The target is a Sel1 repeat family protein from Alphaproteobacteria, possibly a single domain of it, and the binder is a nanobody.

Target sequence: MKFFVIAAHIFFLTAQNAFSQSFDKGFTAYMLGNYFQAIIEWRHKASLGSATAMANLGNMYEVGAGVEQDKVLAHQWYNLAASNGDVVARKNKQNLEKNMTELQISNARILAKKCMVSGYLDCD

Starting nanobody: QVQLQESGGGLVQSGGSLRLSCAASRNISSFFAFGWYRQAPGNQRELVASISNSGDTNYVDSVKGRFTISRDIAENTVYLQMNSLNPEDTAVYYCKGILIAGGKKYEYWGKGTQVTVSS

The site is mostly helical. Target Phe27, Tyr30, Met31 and Leu32 form a largely hydrophobic patch, accompanied by polar residues such as Asp24, Tyr35, Asn56 and Asn59. Numbering runs sequentially along each chain, without an antibody scheme.

None of these binders has been made or assayed, so all structures and binding effects are computed. Each mutant is compared with its parent, the best design up to that point.

## Mutant 1: Phe34→Asp and Gly103→Thr

In the binder's CDR1, Phe34 grazes target Met31, while in CDR3 the backbone of Gly103 hydrogen-bonds to target Glu62. With both swaps, the nanobody is predicted to bind far worse.

No reliable pose emerges. Aspartate may disrupt a hydrophobic environment, or threonine may restrict a turn that needs glycine, but the effects cannot be separated.

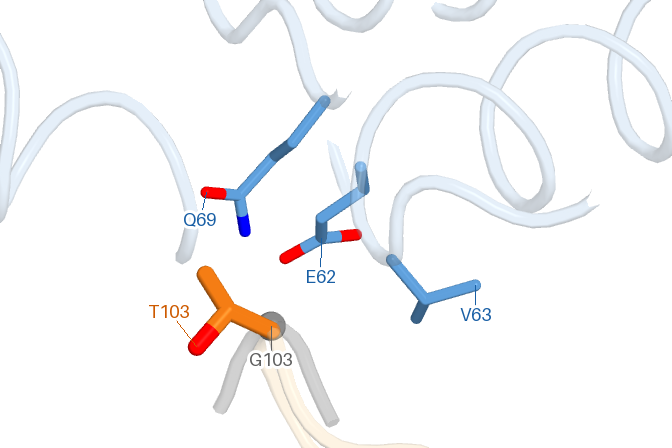
Gly103→Thr near target Glu62, Val63 and Gln69, with the old side chain in gray, the new in orange and target residues in blue. The close-ups each come from a single predicted structure, whose polar contacts are dashed; some don't hold up in repeat predictions, and the text doesn't count them.

## Mutant 2: Phe32→His and Asp56→Gln

Binder Phe32, in CDR1, rests against target Phe27, Tyr30, Asn56 and Asn59. Binder Asp56, in CDR2, hydrogen-bonds to target Ser22 but lies near the like charge of target Asp24. Together the swaps severely hurt predicted binding.

The complex has no dependable pose. Any relief of charge repulsion may be outweighed by lost packing or hydrogen bonding, though neither swap can be blamed individually.

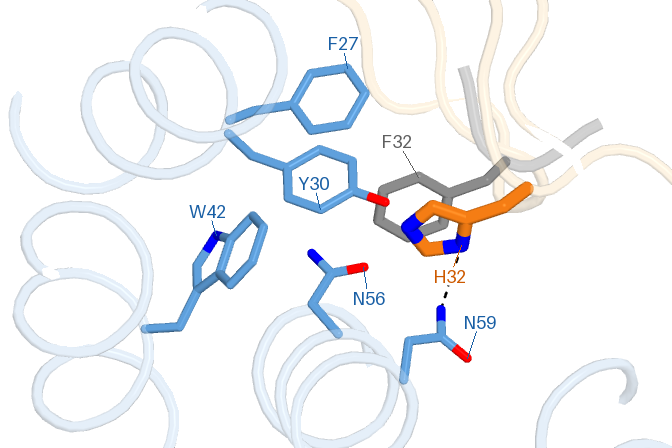
Phe32→His among target Phe27, Tyr30, Asn56 and Asn59.

## Mutant 3: Phe32→Tyr

This swap adds a hydroxyl to the binder ring that lies between the target's aromatic pair and its two asparagines. The modelled interaction is stronger than the parent's, and the mutant becomes the new parent.

Tyr32 keeps contact with target Tyr30 and Asn59 and hydrogen-bonds to target Asn56. The hydroxyl probably suits this polar edge of the patch.

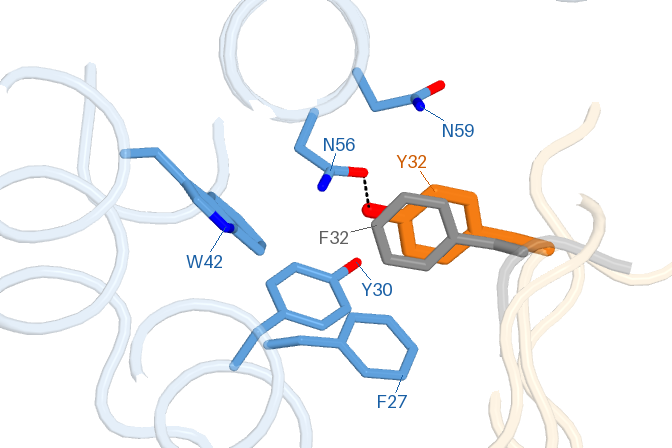
Phe32→Tyr beside target Phe27, Tyr30, Asn56 and Asn59.

## Mutant 4: Tyr32→His

Histidine replaces the binder tyrosine that bonds to target Asn56 and leans on target Tyr30 and Asn59. This mutant is expected to bind worse, so Tyr32 stays.

His32 retains both packing partners, but its hydrogen bond goes to target Asn59. Simply offering a hydrogen bond here appears insufficient, and imidazole may fit the partly hydrophobic surroundings poorly.

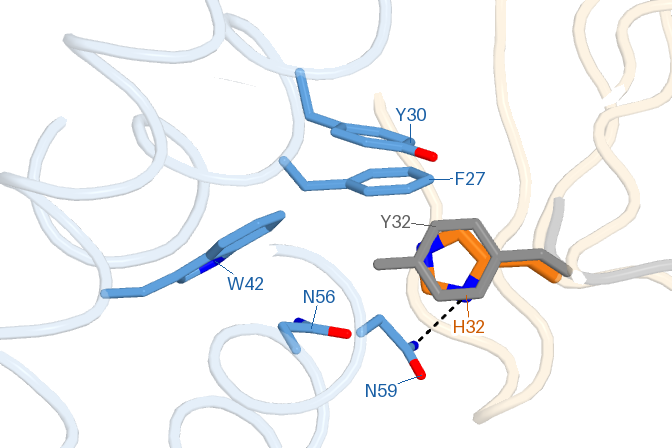
Tyr32→His with target Tyr30, Asn56 and Asn59.

## Mutant 5: Lys105→Gln and Glu107→Asp

Both swaps lie in CDR3. Binder Lys105 hydrogen-bonds to target Tyr35 and touches target Val63, while binder Glu107 only brushes that tyrosine. The pair helps predicted binding and is carried forward.

Gln105 preserves the lysine's contacts and also packs against and hydrogen-bonds to target Tyr30. Its amide can both donate and accept hydrogen bonds, which plausibly suits two tyrosines. Asp107 remains marginal, although its contribution cannot be excluded.

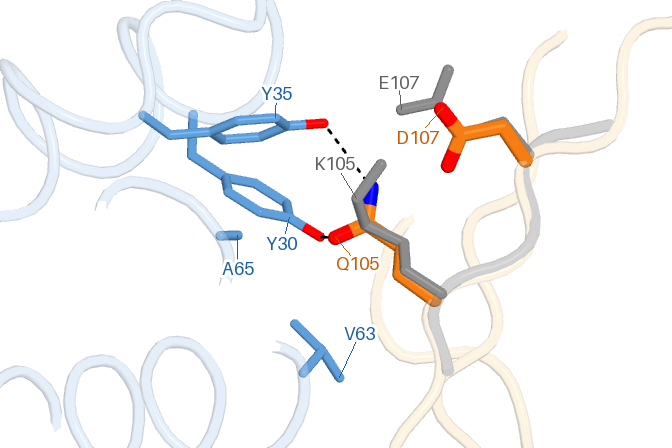
Lys105→Gln and Glu107→Asp near target Tyr30, Tyr35 and Val63.

## Mutant 6: Lys104→Glu

This swap reverses the charge of a CDR3 residue that makes slight contact with target Val63. The computed interaction roughly matches the parent's, and the parent is kept.

Glu104 is just as peripheral, which probably explains why its charge matters little.

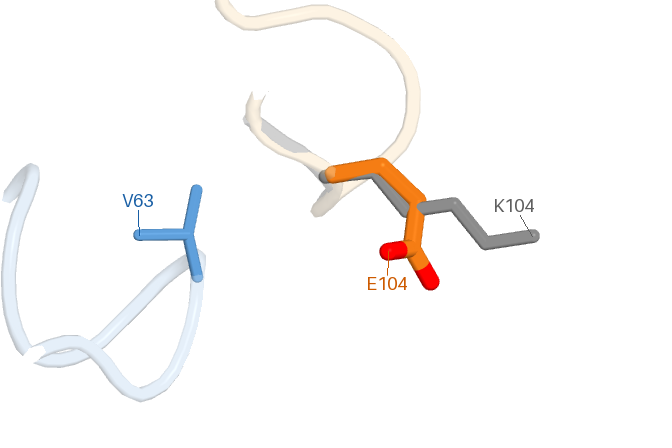
Lys104→Glu beside target Val63.

## Mutant 7: Gly35→Lys

Binder Gly35, in CDR1, just reaches target Met31. With lysine there, the nanobody is predicted to bind far worse, and the swap is dropped.

No convincing pose is found. A long, charged side chain may have neither room nor a partner beside the methionine.

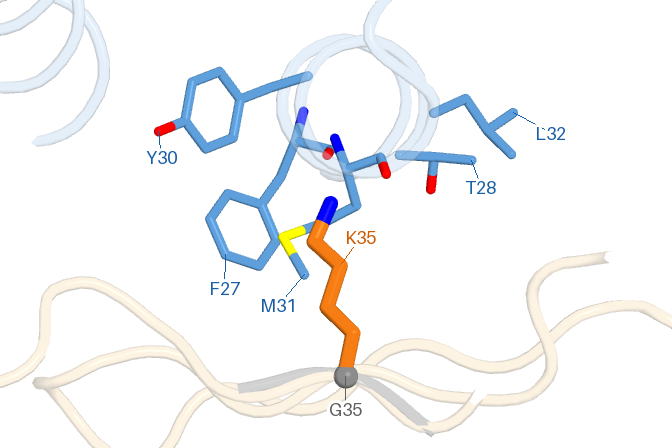
Gly35→Lys laid onto the parent's pose, near target Phe27, Met31 and Leu32.

## Mutant 8: Tyr32→Thr

In the current parent, binder Tyr32 contacts target Phe27, Tyr30 and Asn59 and bonds to target Asn56. Shrinking it to threonine is about neutral for predicted binding, and tyrosine is retained.

Thr32 only skims target Tyr30 and Asn59, while binder Asn58 gains contact with target Phe27. That may compensate, but the contacts do not fully explain why threonine is tolerated when histidine is not.

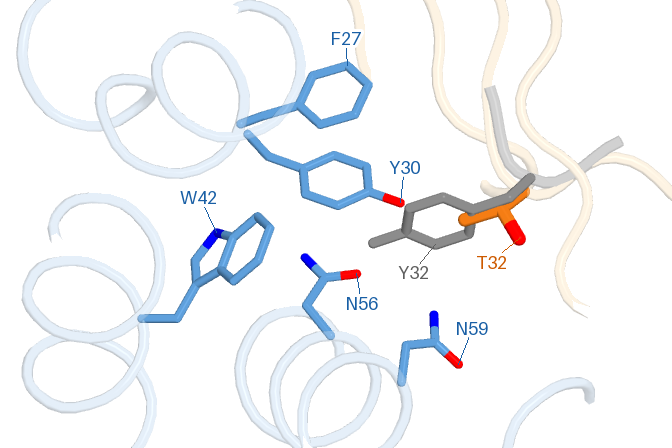
Tyr32→Thr facing target Phe27, Tyr30, Asn56 and Asn59.

## Mutant 9: Ser54→Arg

Binder Ser54, in CDR2, has no consistent contact with the target. Carrying arginine, the nanobody forms a stronger modelled interaction and becomes the parent.

Arg54 makes a salt bridge with target Asp86, in a loop, and lies against target Val88. Its length and charge probably extend the interface to a partner that serine cannot reach.

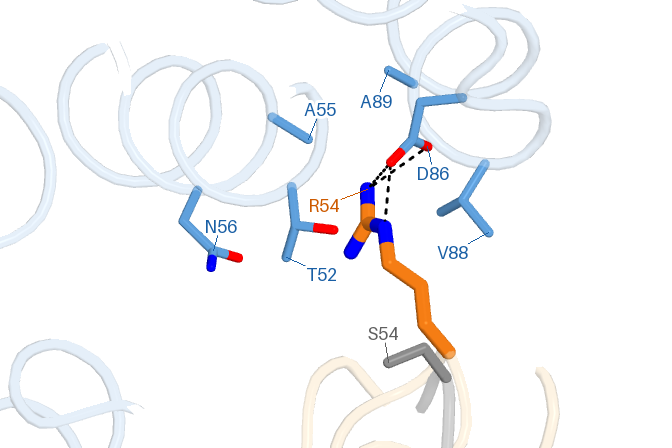
Ser54→Arg near target Asp86 and Val88.

## Mutant 10: Arg54→His

A shorter, largely neutral side chain replaces the binder arginine that engages target Asp86 and Val88. The mutant is expected to bind about as well as the parent, which keeps its place.

His54 hydrogen-bonds to target Asp86 and packs against it and target Thr52. A polar bond to the aspartate thus seems sufficient, even without a salt bridge.

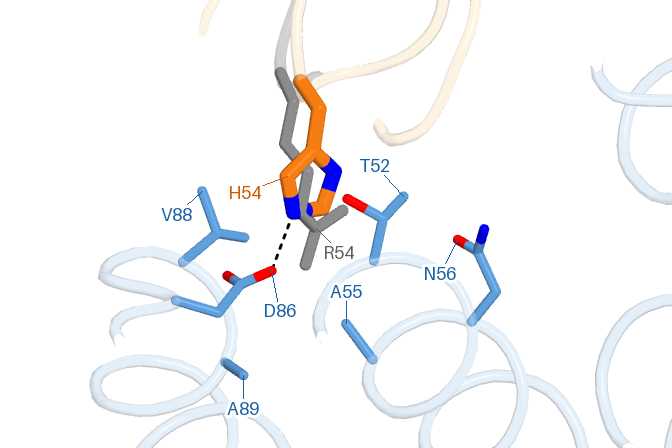
Arg54→His with target Thr52, Asp86 and Val88.

## Mutant 11: Ser50→Ile

Binder Ser50, in CDR2, sits against target Phe27 and Met31. The swap leaves predicted binding essentially unchanged and is not adopted.

Ile50 keeps both contacts and adds target Thr28. There appears to be room for a branched hydrophobic group, but little reward for it.

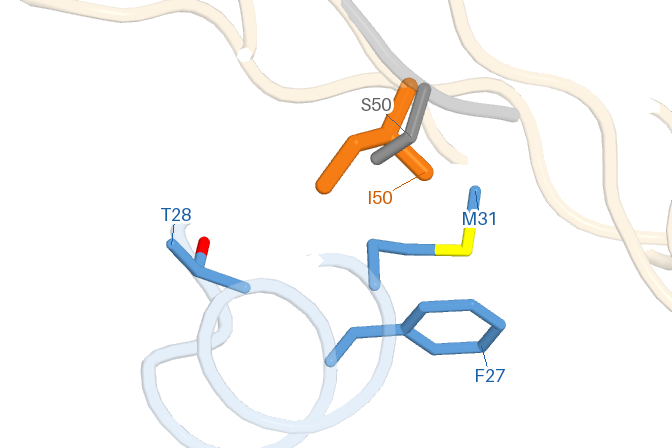
Ser50→Ile against target Phe27, Thr28 and Met31.

## Mutant 12: Arg54→Phe

Here a nonpolar ring replaces the binder's salt-bridge partner for target Asp86. The computed interaction is far weaker than the parent's, so Arg54 remains.

Phe54 contacts target Ala55, Asn56, Asn59 and Val88 but leaves Asp86 without its partner. Binder Asp56 gains contacts with target Phe27 and Asn56, yet approaches the like-charged target Asp24. Binder Tyr32 loses its packing on target Phe27, as does binder Gln105 on target Tyr30. The ring probably shifts the whole interface unfavorably.

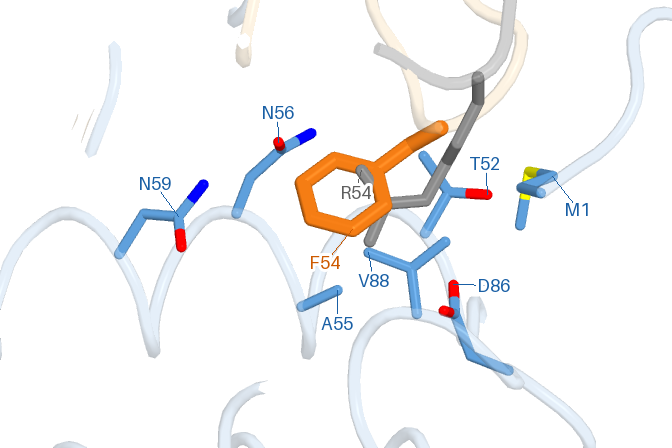
Arg54→Phe among target Ala55, Asn56, Asn59, Asp86 and Val88.

## Mutant 13: Tyr32→Phe and Arg54→Gly

Binder Tyr32 bonds to target Asn56, and binder Arg54 pairs with target Asp86. With both replaced, the nanobody is predicted to bind worse, and the parent stands.

Phe32 preserves the packing but lacks the hydrogen bond, and Gly54 makes no lasting contact. Both losses may contribute, in unknown shares.

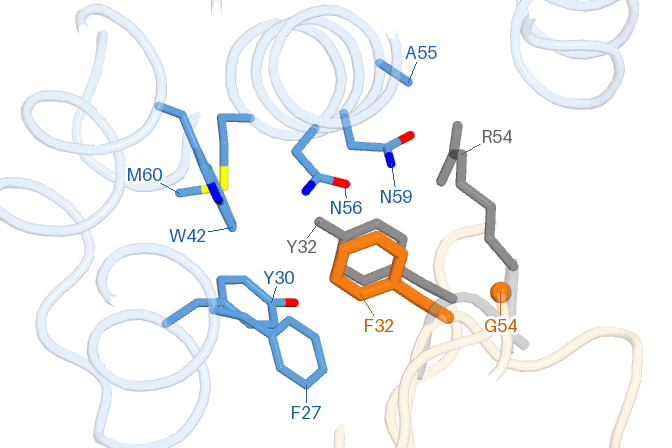
Tyr32→Phe and Arg54→Gly, with target Phe27, Tyr30, Asn56 and Asn59.

## Mutant 14: Gly35→Asp

A short acidic side chain replaces the binder glycine at the edge of target Met31. The swap greatly hurts predicted binding and is discarded.

No reliable pose results. Since lysine behaves likewise, crowding or burial of a charge is a likelier cause than the sign of that charge.

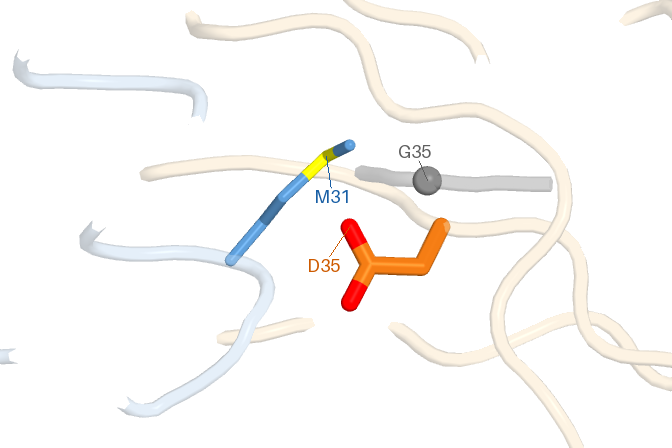
Gly35→Asp next to target Met31.

## Mutant 15: Ser52→Asn

Binder Ser52, in CDR2, touches target Phe27. With asparagine, the modelled interaction is about equal to the parent's, and serine is kept.

Asn52 makes the same contact, and its amide apparently finds no additional partner.

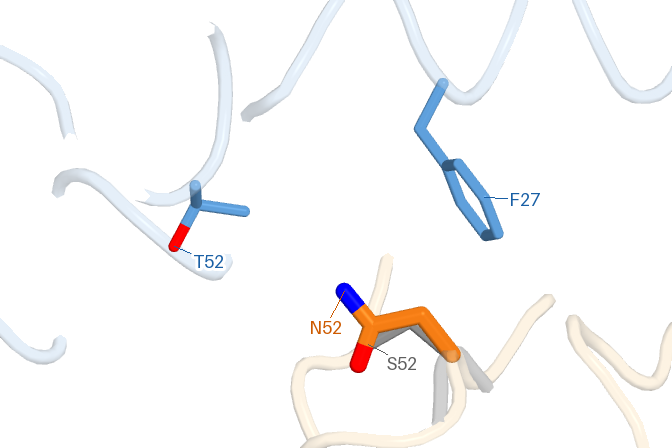
Ser52→Asn near target Phe27 and Thr52.

## What the target wants

The best design is mutant 9, combining Phe32→Tyr, Ser54→Arg, Lys105→Gln and Glu107→Asp. It has a confidently modelled interface and is predicted to bind far better than the starting nanobody.

Final sequence: QVQLQESGGGLVQSGGSLRLSCAASRNISSFYAFGWYRQAPGNQRELVASISNRGDTNYVDSVKGRFTISRDIAENTVYLQMNSLNPEDTAVYYCKGILIAGGKQYDYWGKGTQVTVSS

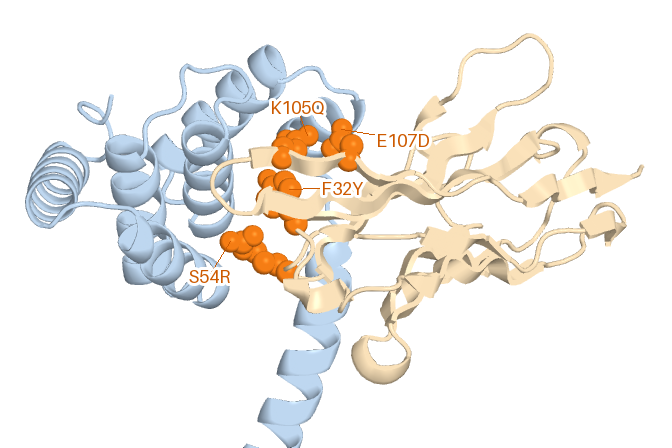
The final complex, with the target in pale blue, the binder in pale orange and side chains that differ from the start as orange spheres.

The predictions favor a closely covered hydrophobic center. Binder Ala33, Leu47, Ser50, Ser52 and Ile98 pack over target Phe27, Tyr30, Met31 and Leu32, and binder Ile100 meets target Asn59 and Val63. Binder Tyr37, Asn58 and Gly103 add hydrogen bonds to target Met31, Asp24 and Gln69, respectively.

Around this center, the predictions favor well-placed polar groups. Binder position 32 does well with tyrosine bonding to target Asn56, though threonine is comparable. Position 54 suits arginine or histidine directed at target Asp86. Glutamine at 105, examined only alongside Asp107, links target Tyr30 and Tyr35. The swaps tried at binder positions 50, 52 and 104 make little difference.

The predictions argue against histidine at binder position 32, phenylalanine at 54 and either charge in place of Gly35. Phe34→Asp with Gly103→Thr is also unfavorable as a pair.